# Nanobody substitutions against a TonB C-terminal domain

The target is a TonB C-terminal domain-containing protein from Sphaerotilaceae, and the sequence here may be just one domain. Its site spans strands, loops and a helical arginine, mixing hydrophobic side chains with charges and accessible backbone.

Target: MIPPAPVPAPAPLLGVNGLPLPKTPRTAAELRQQAAERMVAANPTHSYMGKPQDILLAIPVLEVELHADGSIKRINVLRRPGQAPETLQIAIEALHRAAPFGDVSHLPTPWTFIETFLFNDDRKFKPRTLDGG

Starting nanobody: EVQLVESGGGLVQAGGSLRLSCAASGSISSLDLVGWYRQAPGKQRVVVASIFGEDLPSYSNSVKGRFTISRDNAKNTVYLQMNSLKPEDTAVYYCWLEDPRGREYWGQGTQVTVSS

Predicted starting complex, target first:
């Protein structure tokens, strides 16, 4: 008698972007951290996790307003890149690919986070939140 | 409109130190990119160091480990501490600011001369 194959663990629920559904952040800091992690995970061809290059190509800064369920309500441009204007669009598209960012209904309003995008010459970003310094 | 005025340049022997200052006429925002460029005679103006906010400095390879950029937003001033100076550091040094809309502002420059 052949022993039965082990039963695989249930697959995690995935969102439309192929990522696991976001966890509910308990604090604004957890929201920022999860959002940054999701931006890298959702954008493997336009992001990096190594040490930023010494002279960055561009440093756009975006503020993201959220609906209570963590979906994007609005993206505000706090800083435009001084060169390589396409990096702004790359950052905006990266946010959309990474959404939603988790249920924020229990956090104080307004439901927002700010991210600084550290672009290298290859037009790949690292979120400042994930750069340990 | 922002006006930038550099000071602290001069003549120094190789191995010596100088501190450049750049005073801005208005408030420097945490969203501004500020820094220093230099231009040696007959050469292009090139980046030396920049700082985004107060805690994200960057340096060209030629000055890394010898120069330190900092800013004091309360004084609207950017500093460049230049140590272990070499004759190849001889140039006009320009303060530079890029605001969040991509507008660039330049100082008139300060001469640094490093003798051997």
């Amino acid at each position: 008698m052949i022993p039965p194959a082990p039963v695989p663990a249930p697959a995690p629920l995935l969102g439309v972007n192929g990522l696991p559904l976001p966890k509910t952040p308990r604090t604004a800091a957890e929201l920022r951290q999860q959002a940054a992690e999701r931006m890298v995970a959702a954008n493997p061809t336009h992001s990096y996790m190594g040490k930023p290059q010494d002279i960055l190509l561009a440093i756009p800064v975006l503020e993201v307003e959220l609906h209570a369920d963590g979906s994007i309500k609005r993206i505000n441009v706090l800083r435009r890149p001084g060169q390589a204007p396409e990096t702004l669009q790359i950052a905006i598209e990266a946010l959309h690919r990474a959404a939603p960012f988790g249920d924020v209904s229990h956090l104080p309003t307004p439901w927002t986070f700010i991210e600084t995008f550290l672009f290298n010459d290859d037009r790949k970003f690292k979120p400042r939140t994930l750069d340990g310094g | 409109e922002v006006q930038l005025v550099e000071s602290g340049g001069g003549l120094v022997q190789a191995g010596g130190s100088l501190r450049l200052s750049c005073a801005a006429s208005g408030s420097i925002s945490s969203l501004d990119l500020v820094g220093w460029y230099r231009q040696a005679p007959g050469k292009q103006r090139v980046v030396v160091a920049s700082i985004f906010g107060e805690d994200l400095p960057s340096y060209s390879n030629s000055v890394k480990g010898r120069f330190t950029i900092s800013r004091d937003n309360a004084k609207n001033t950017v500093y460049l501490q230049m140590n272990s100076l070499k004759p190849e550091d001889t140039a006009v040094y320009y303060c530079w600011l890029e605001d969040p809309r991509g507008r660039e502002y330049w100082g008139q420059g300060t001469q640094v001369t490093v003798s051997s």

All structures and binding outcomes here are computed; none is measured. Numbering is sequential along each chain and follows no antibody scheme. Residues are the binder's unless marked as the target's. Each trial alters the incumbent, the best design so far.

1. Are Ser58 to Gln and Glu104 to Asp, together, favourable or unfavourable? Strongly favourable for predicted binding, and both are kept. In CDR2, Ser58 rests against target Ile55 and hydrogen-bonds to the backbone of target Asp54. The longer Gln keeps the first contact but bonds instead to the backbone of target Leu56, also packing against that residue. In CDR3, Glu98 gains a hydrogen bond to the backbone of target Gly82. Position 104 makes no lasting contact, so Gln58 is the likelier contributor, though neither substitution is isolated.

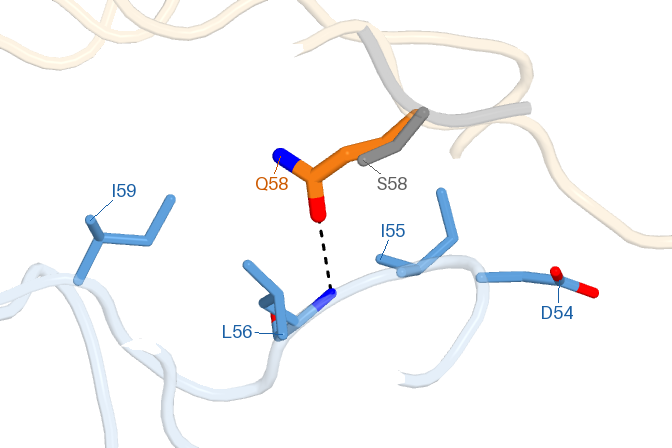
Ser58 to Gln beside target Asp54, Ile55, Leu56 and Ile59, with the old side chain gray, the new one orange and target residues blue. Only one of the repeated predictions is pictured each time, with dashes for its possible hydrogen bonds; the text goes by what most predictions agree on, which may be fewer bonds.

2. Would the Arg101 to Leu variant bind better or worse than the incumbent? Better, by prediction, so Leu101 stays. Either residue at this CDR3 position only grazes target Arg80. Removing a positive charge near that arginine may relieve repulsion.

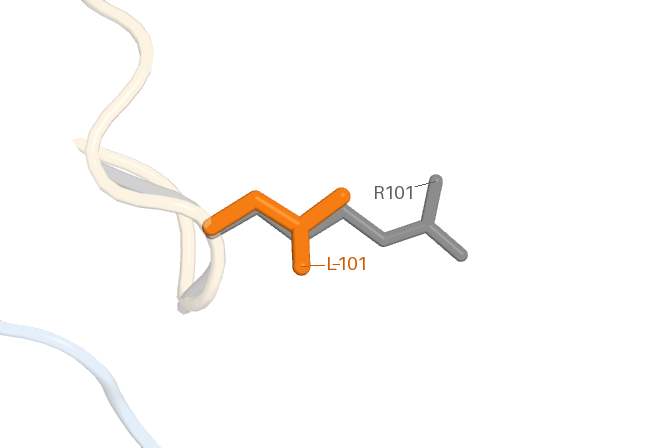
Arg101 to Leu, with no target residue near enough to draw.

3. If we swap Phe52 to Tyr and Leu56 to Trp, does the binder hold on differently? Yes, its predicted hold is much weaker, and both are dropped. Phe52 in CDR2 lies against target Ile59, Val61 and Arg79; Tyr loses the valine. Trp56 keeps leucine's contact with target Arg128 and adds target Pro52, Leu56 and Leu118, while Leu33 settles against target Ile59. Despite the added contacts, the hydroxyl or the bulky indole may fit poorly.

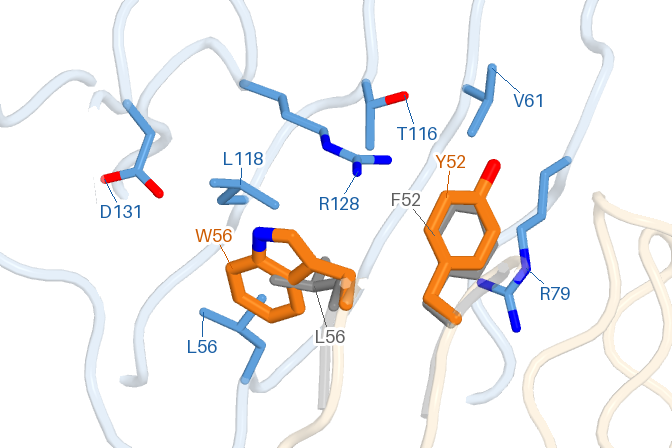
Phe52 to Tyr and Leu56 to Trp, with target residues including Leu56, Val61, Arg79, Leu118 and Arg128.

4. What is the verdict on Leu33 to Ile? Weaker predicted binding, so Leu stays. Leu33 in CDR1 only brushes target Ile59 and Arg79, whereas Ile packs against both. However, Glu98 loses its bond to target Gly82, suggesting that branching near the backbone disturbs CDR3.

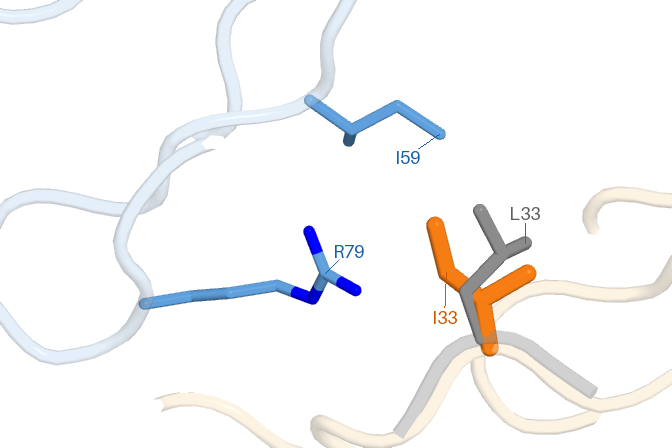
Leu33 to Ile beside target Ile59 and Arg79.

5. Are Phe52 to Leu and Gly53 to Asp good or bad news? Good news for predicted binding, and both carry forward. Leu52 only skims the surface that Phe covered. Gly53 has no steady contact, but Asp53 forms a salt bridge with target Arg128, replacing the one from Asp55. Binder Leu56 gains packing against target Ile59 and Leu118. CDR2 may sit better overall, though the credit cannot be divided.

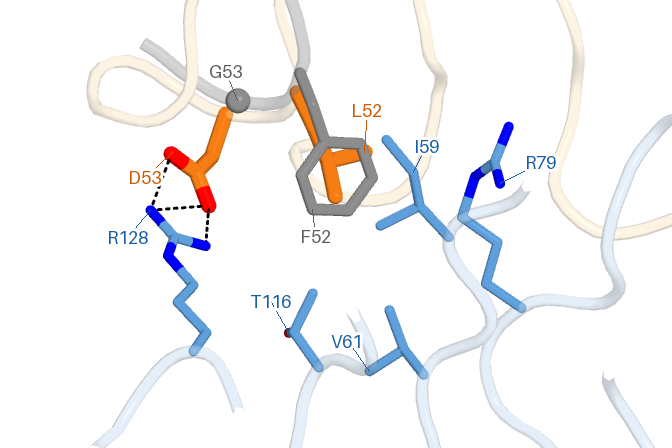
Phe52 to Leu and Gly53 to Asp, with target Ile59, Val61, Arg79, Thr116 and Arg128.

6. Are Asp53 to Trp and Asp55 to Gly favourable or unfavourable? Very unfavourable in the prediction, and the incumbent stands. Trp53 gives up the salt bridge to target Arg128 and finds no steady partner, while position 55 remains marginal. Glu98 also stops packing against target Gly82. Removing both negative charges near the arginine is a plausible cause.

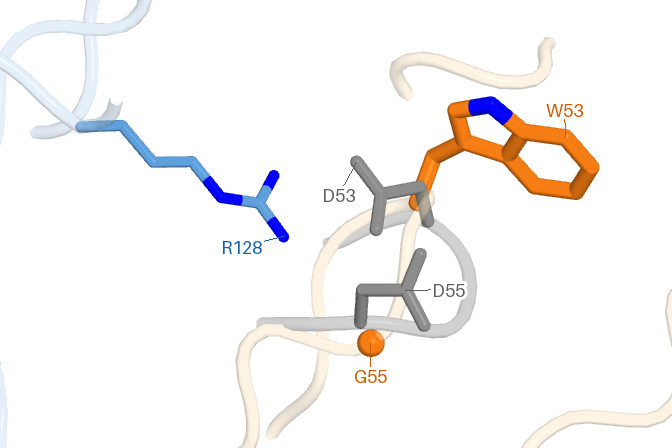
Asp53 to Trp and Asp55 to Gly beside target Arg128.

7. Would the Gln58 to Glu variant bind better or worse? Far worse, as modelled, so Gln stays. The variant cannot be placed reliably, leaving its contacts unknown. Glu resembles Gln in shape but lacks its hydrogen-bond donor, which the backbone of target Leu56 probably needs. Its charge may also repel target Asp54.

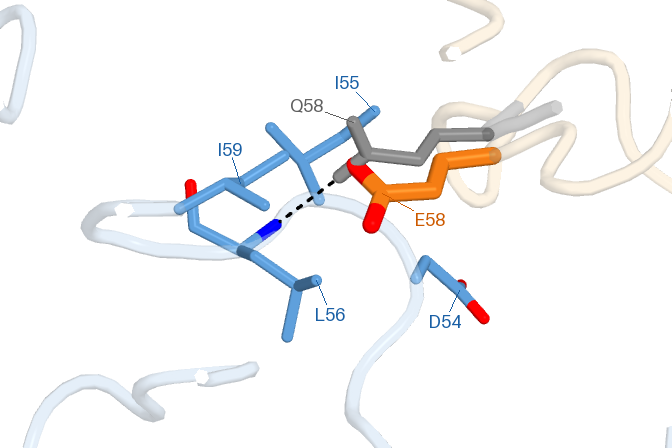
Gln58 to Glu with target Asp54, Ile55, Leu56 and Ile59.

8. If we swap Glu98 to Asn, does the hold change? Yes, it is predicted to weaken greatly, and Glu stays. Glu98 forms a salt bridge with target Arg79 and bonds to the backbone of target Gly82. The shorter, neutral Asn trades these for hydrogen bonding to the arginine. The pose shifts, and Pro100 no longer packs against target Arg79. Charge and reach both seem useful here.

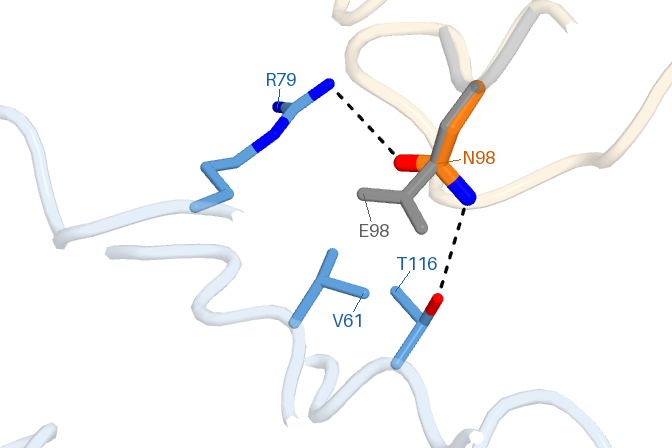
Glu98 to Asn, with the old binder laid onto the new pose, near target Val61, Arg79 and Thr116.

9. What is the verdict on Leu52 to Glu with Asp55 to Tyr? Much weaker predicted binding, so neither is kept. Both original residues touch the target only lightly, and no dependable pose emerges for the variant. Placing a charge near hydrophobic target Ile59 and Val61 may be costly, but Tyr55 could also contribute.

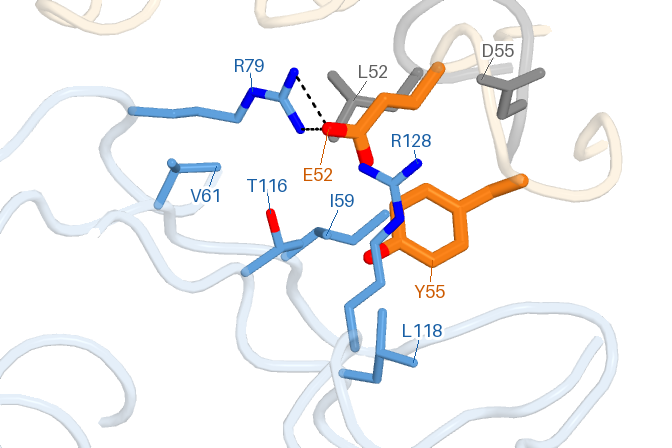
Leu52 to Glu and Asp55 to Tyr, with target residues including Ile59, Val61, Arg79 and Arg128.

10. Are Leu31 to Pro and Leu52 to Phe good or bad news? Very bad news for predicted binding, and both are dropped. In CDR1, Pro31 retains the backbone hydrogen bond to target Arg79 but loses leucine's packing against target Val61 and Leu78. Phe52 makes fuller contact than Leu, yet binder Leu56 loses target Ile59 and Arg128. Either loop could account for the decline.

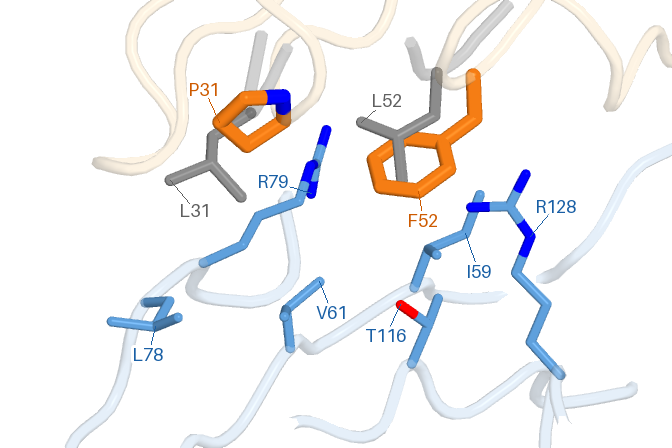
Leu31 to Pro and Leu52 to Phe, with target residues including Ile59, Val61, Leu78 and Arg79.

11. Is Leu101 to Gly favourable or unfavourable? Neither; it is predicted to be neutral, and Leu stays. Both residues scarcely reach target Arg80. This suggests that the gain in trial 2 comes from removing Arg more than from adding Leu.

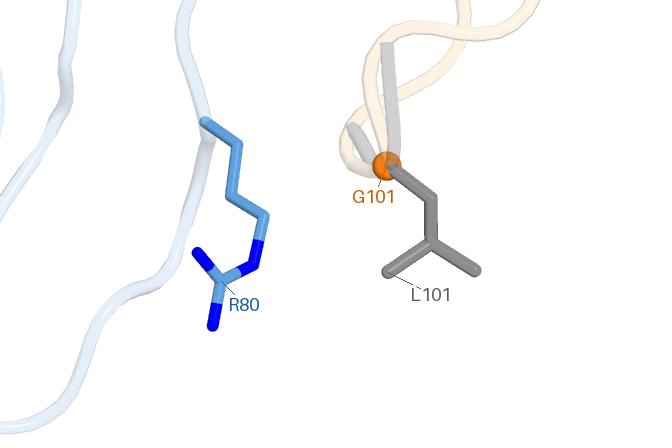
Leu101 to Gly beside target Arg80.

12. Would the Asp32 to Ser variant bind better or worse? About the same, by prediction, so the incumbent stands. Neither residue at this CDR1 position steadily contacts the target. Pro100 loses its packing against target Arg79 at no apparent cost.

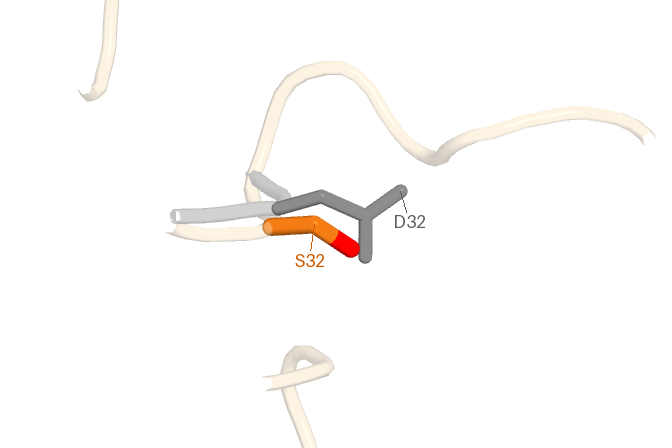
Asp32 to Ser, with no target residue within drawing distance.

13. If we swap Tyr59 to Lys and Gly102 to Asp, does the hold change? Yes, the modelled hold weakens, and neither is kept. Position 59 remains on the fringe of target Asp54 and Ile55. Asp102 presses against target Gly82, which Gly102 only grazes, and the backbone of Asp99 bonds to target Arg79. However, Glu98 loses its bond to target Gly82 and binder Leu56 leaves target Arg128, perhaps outweighing those gains.

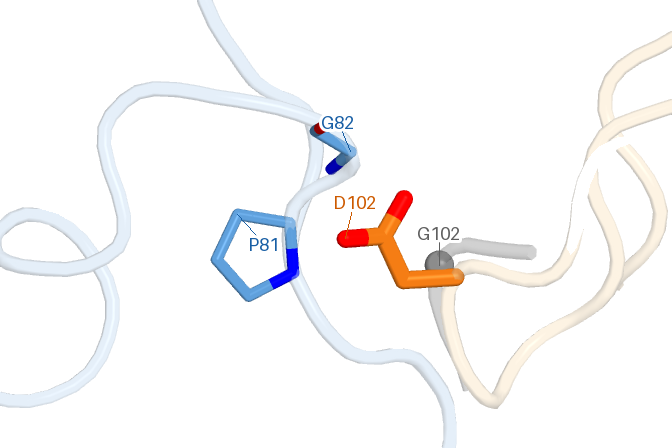
Gly102 to Asp beside target Pro81 and Gly82.

14. What is the verdict on Asp32 to Ser, Glu54 to Pro and Pro57 to Thr? Stronger predicted binding, and all three are kept. None of these positions has a steady contact before or after, and Pro100 again loses its packing against target Arg79, so contacts do not explain the gain. Since Ser32 alone looks neutral, relocating the proline may favour a useful CDR2 shape.

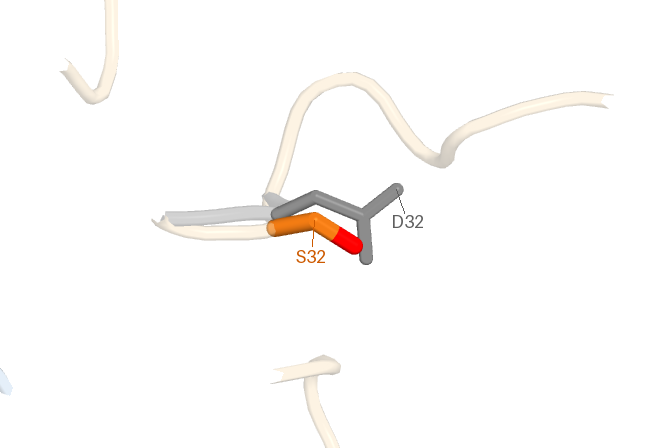
Asp32 to Ser, with no target residue close enough to show.

15. Are Leu33 to Ile and Leu52 to Phe good or bad news? Bad news for predicted binding, so both leucines stay. Ile33, Phe52 and Pro100 all gain packing against target Arg79. Meanwhile, Asp53 exchanges its salt bridge with target Arg128 for a backbone hydrogen bond, and binder Leu56 loses target Ile59 and Arg128. The resemblance to trial 10 suggests that Phe52 unsettles CDR2, although Ile33 is unfavourable alone.

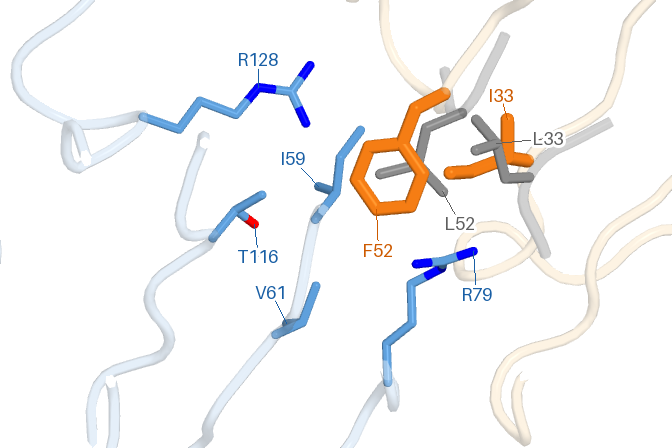
Leu33 to Ile and Leu52 to Phe, with target Ile59, Val61, Arg79, Thr116 and Arg128.

16. Is Leu33 to Asp favourable or unfavourable? Highly unfavourable, as computed, and Leu stays. Leu33 now rests against target Ile59, while the variant has no trustworthy placement. A short, charged side chain probably suits this hydrophobic neighbour poorly, even with target Arg79 nearby.

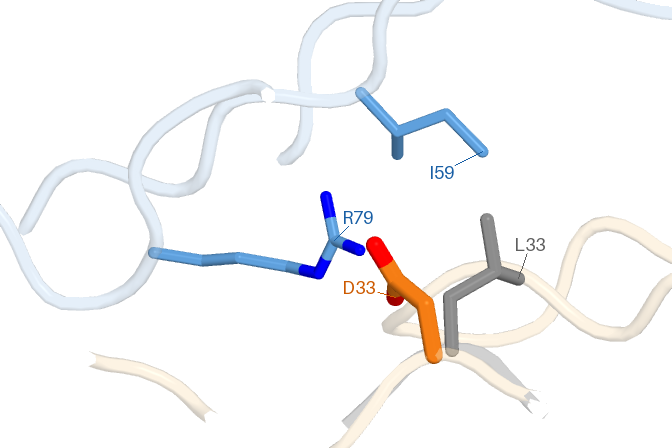
Leu33 to Asp, laid onto the earlier design's pose, beside target Ile59 and Arg79.

17. Would the Asp53 to Thr variant bind better or worse? Worse, by prediction, so Asp stays. Thr replaces the salt bridge to target Arg128 with a hydrogen bond, and Leu33 loses its packing against target Ile59. This single substitution supports a role for negative charge at position 53.

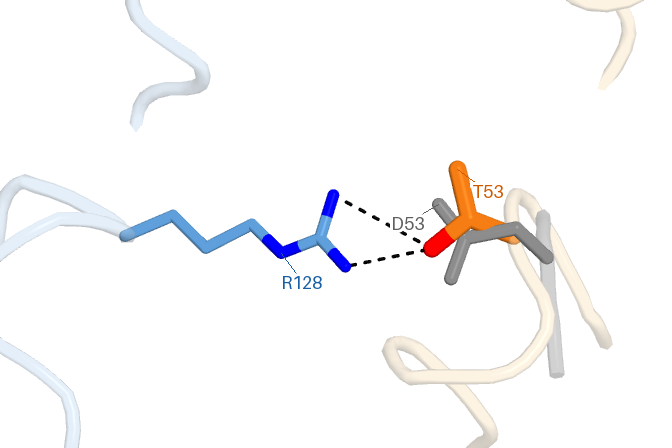
Asp53 to Thr beside target Arg128.

The best design overall comes from trial 14, with a confidently modelled interface and far better predicted binding than the start. It carries Ser32, Leu52, Asp53, Pro54, Thr57, Gln58, Leu101 and Asp104.

Final nanobody: EVQLVESGGGLVQAGGSLRLSCAASGSISSLSLVGWYRQAPGKQRVVVASILDPDLTQYSNSVKGRFTISRDNAKNTVYLQMNSLKPEDTAVYYCWLEDPLGRDYWGQGTQVTVSS

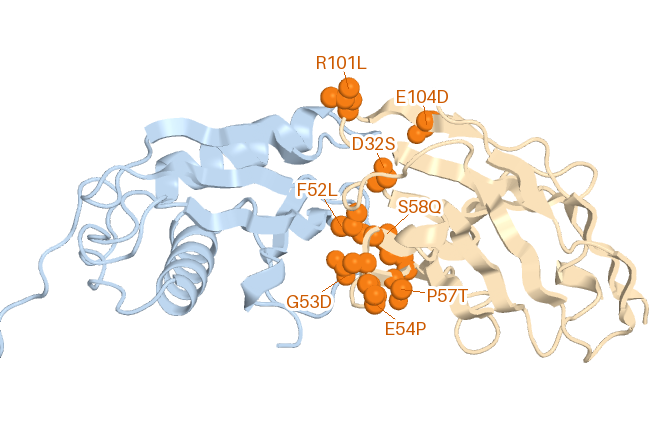
The final complex, with the target pale blue, the binder pale orange and side chains that differ from the start as orange spheres.

The predictions favour acidic partners for the target's arginines: Asp53 for target Arg128 and Glu98 for target Arg79. They also favour a neutral amide, Gln58, at the backbone of target Leu56. Leucines supply hydrophobic packing, with Leu31 against target Val61 and Leu78, Leu33 against target Ile59, and binder Leu56 against target Ile59, Leu118 and Arg128. Unvaried residues complete the interface: Val47 meets target Ile55, Lys64 pairs with target Asp54, and Pro100 bonds backbone to backbone with target Arg80.

The predictions argue against Arg at 101, Glu at 58, Ile or Asp at 33, and neutral replacements at 53 or 98. Aromatic or acidic residues at 52, Pro at 31 and Trp at 56 also look risky, though they are tried only alongside other substitutions. Extra packing tends not to help when it costs an existing salt bridge or backbone hydrogen bond.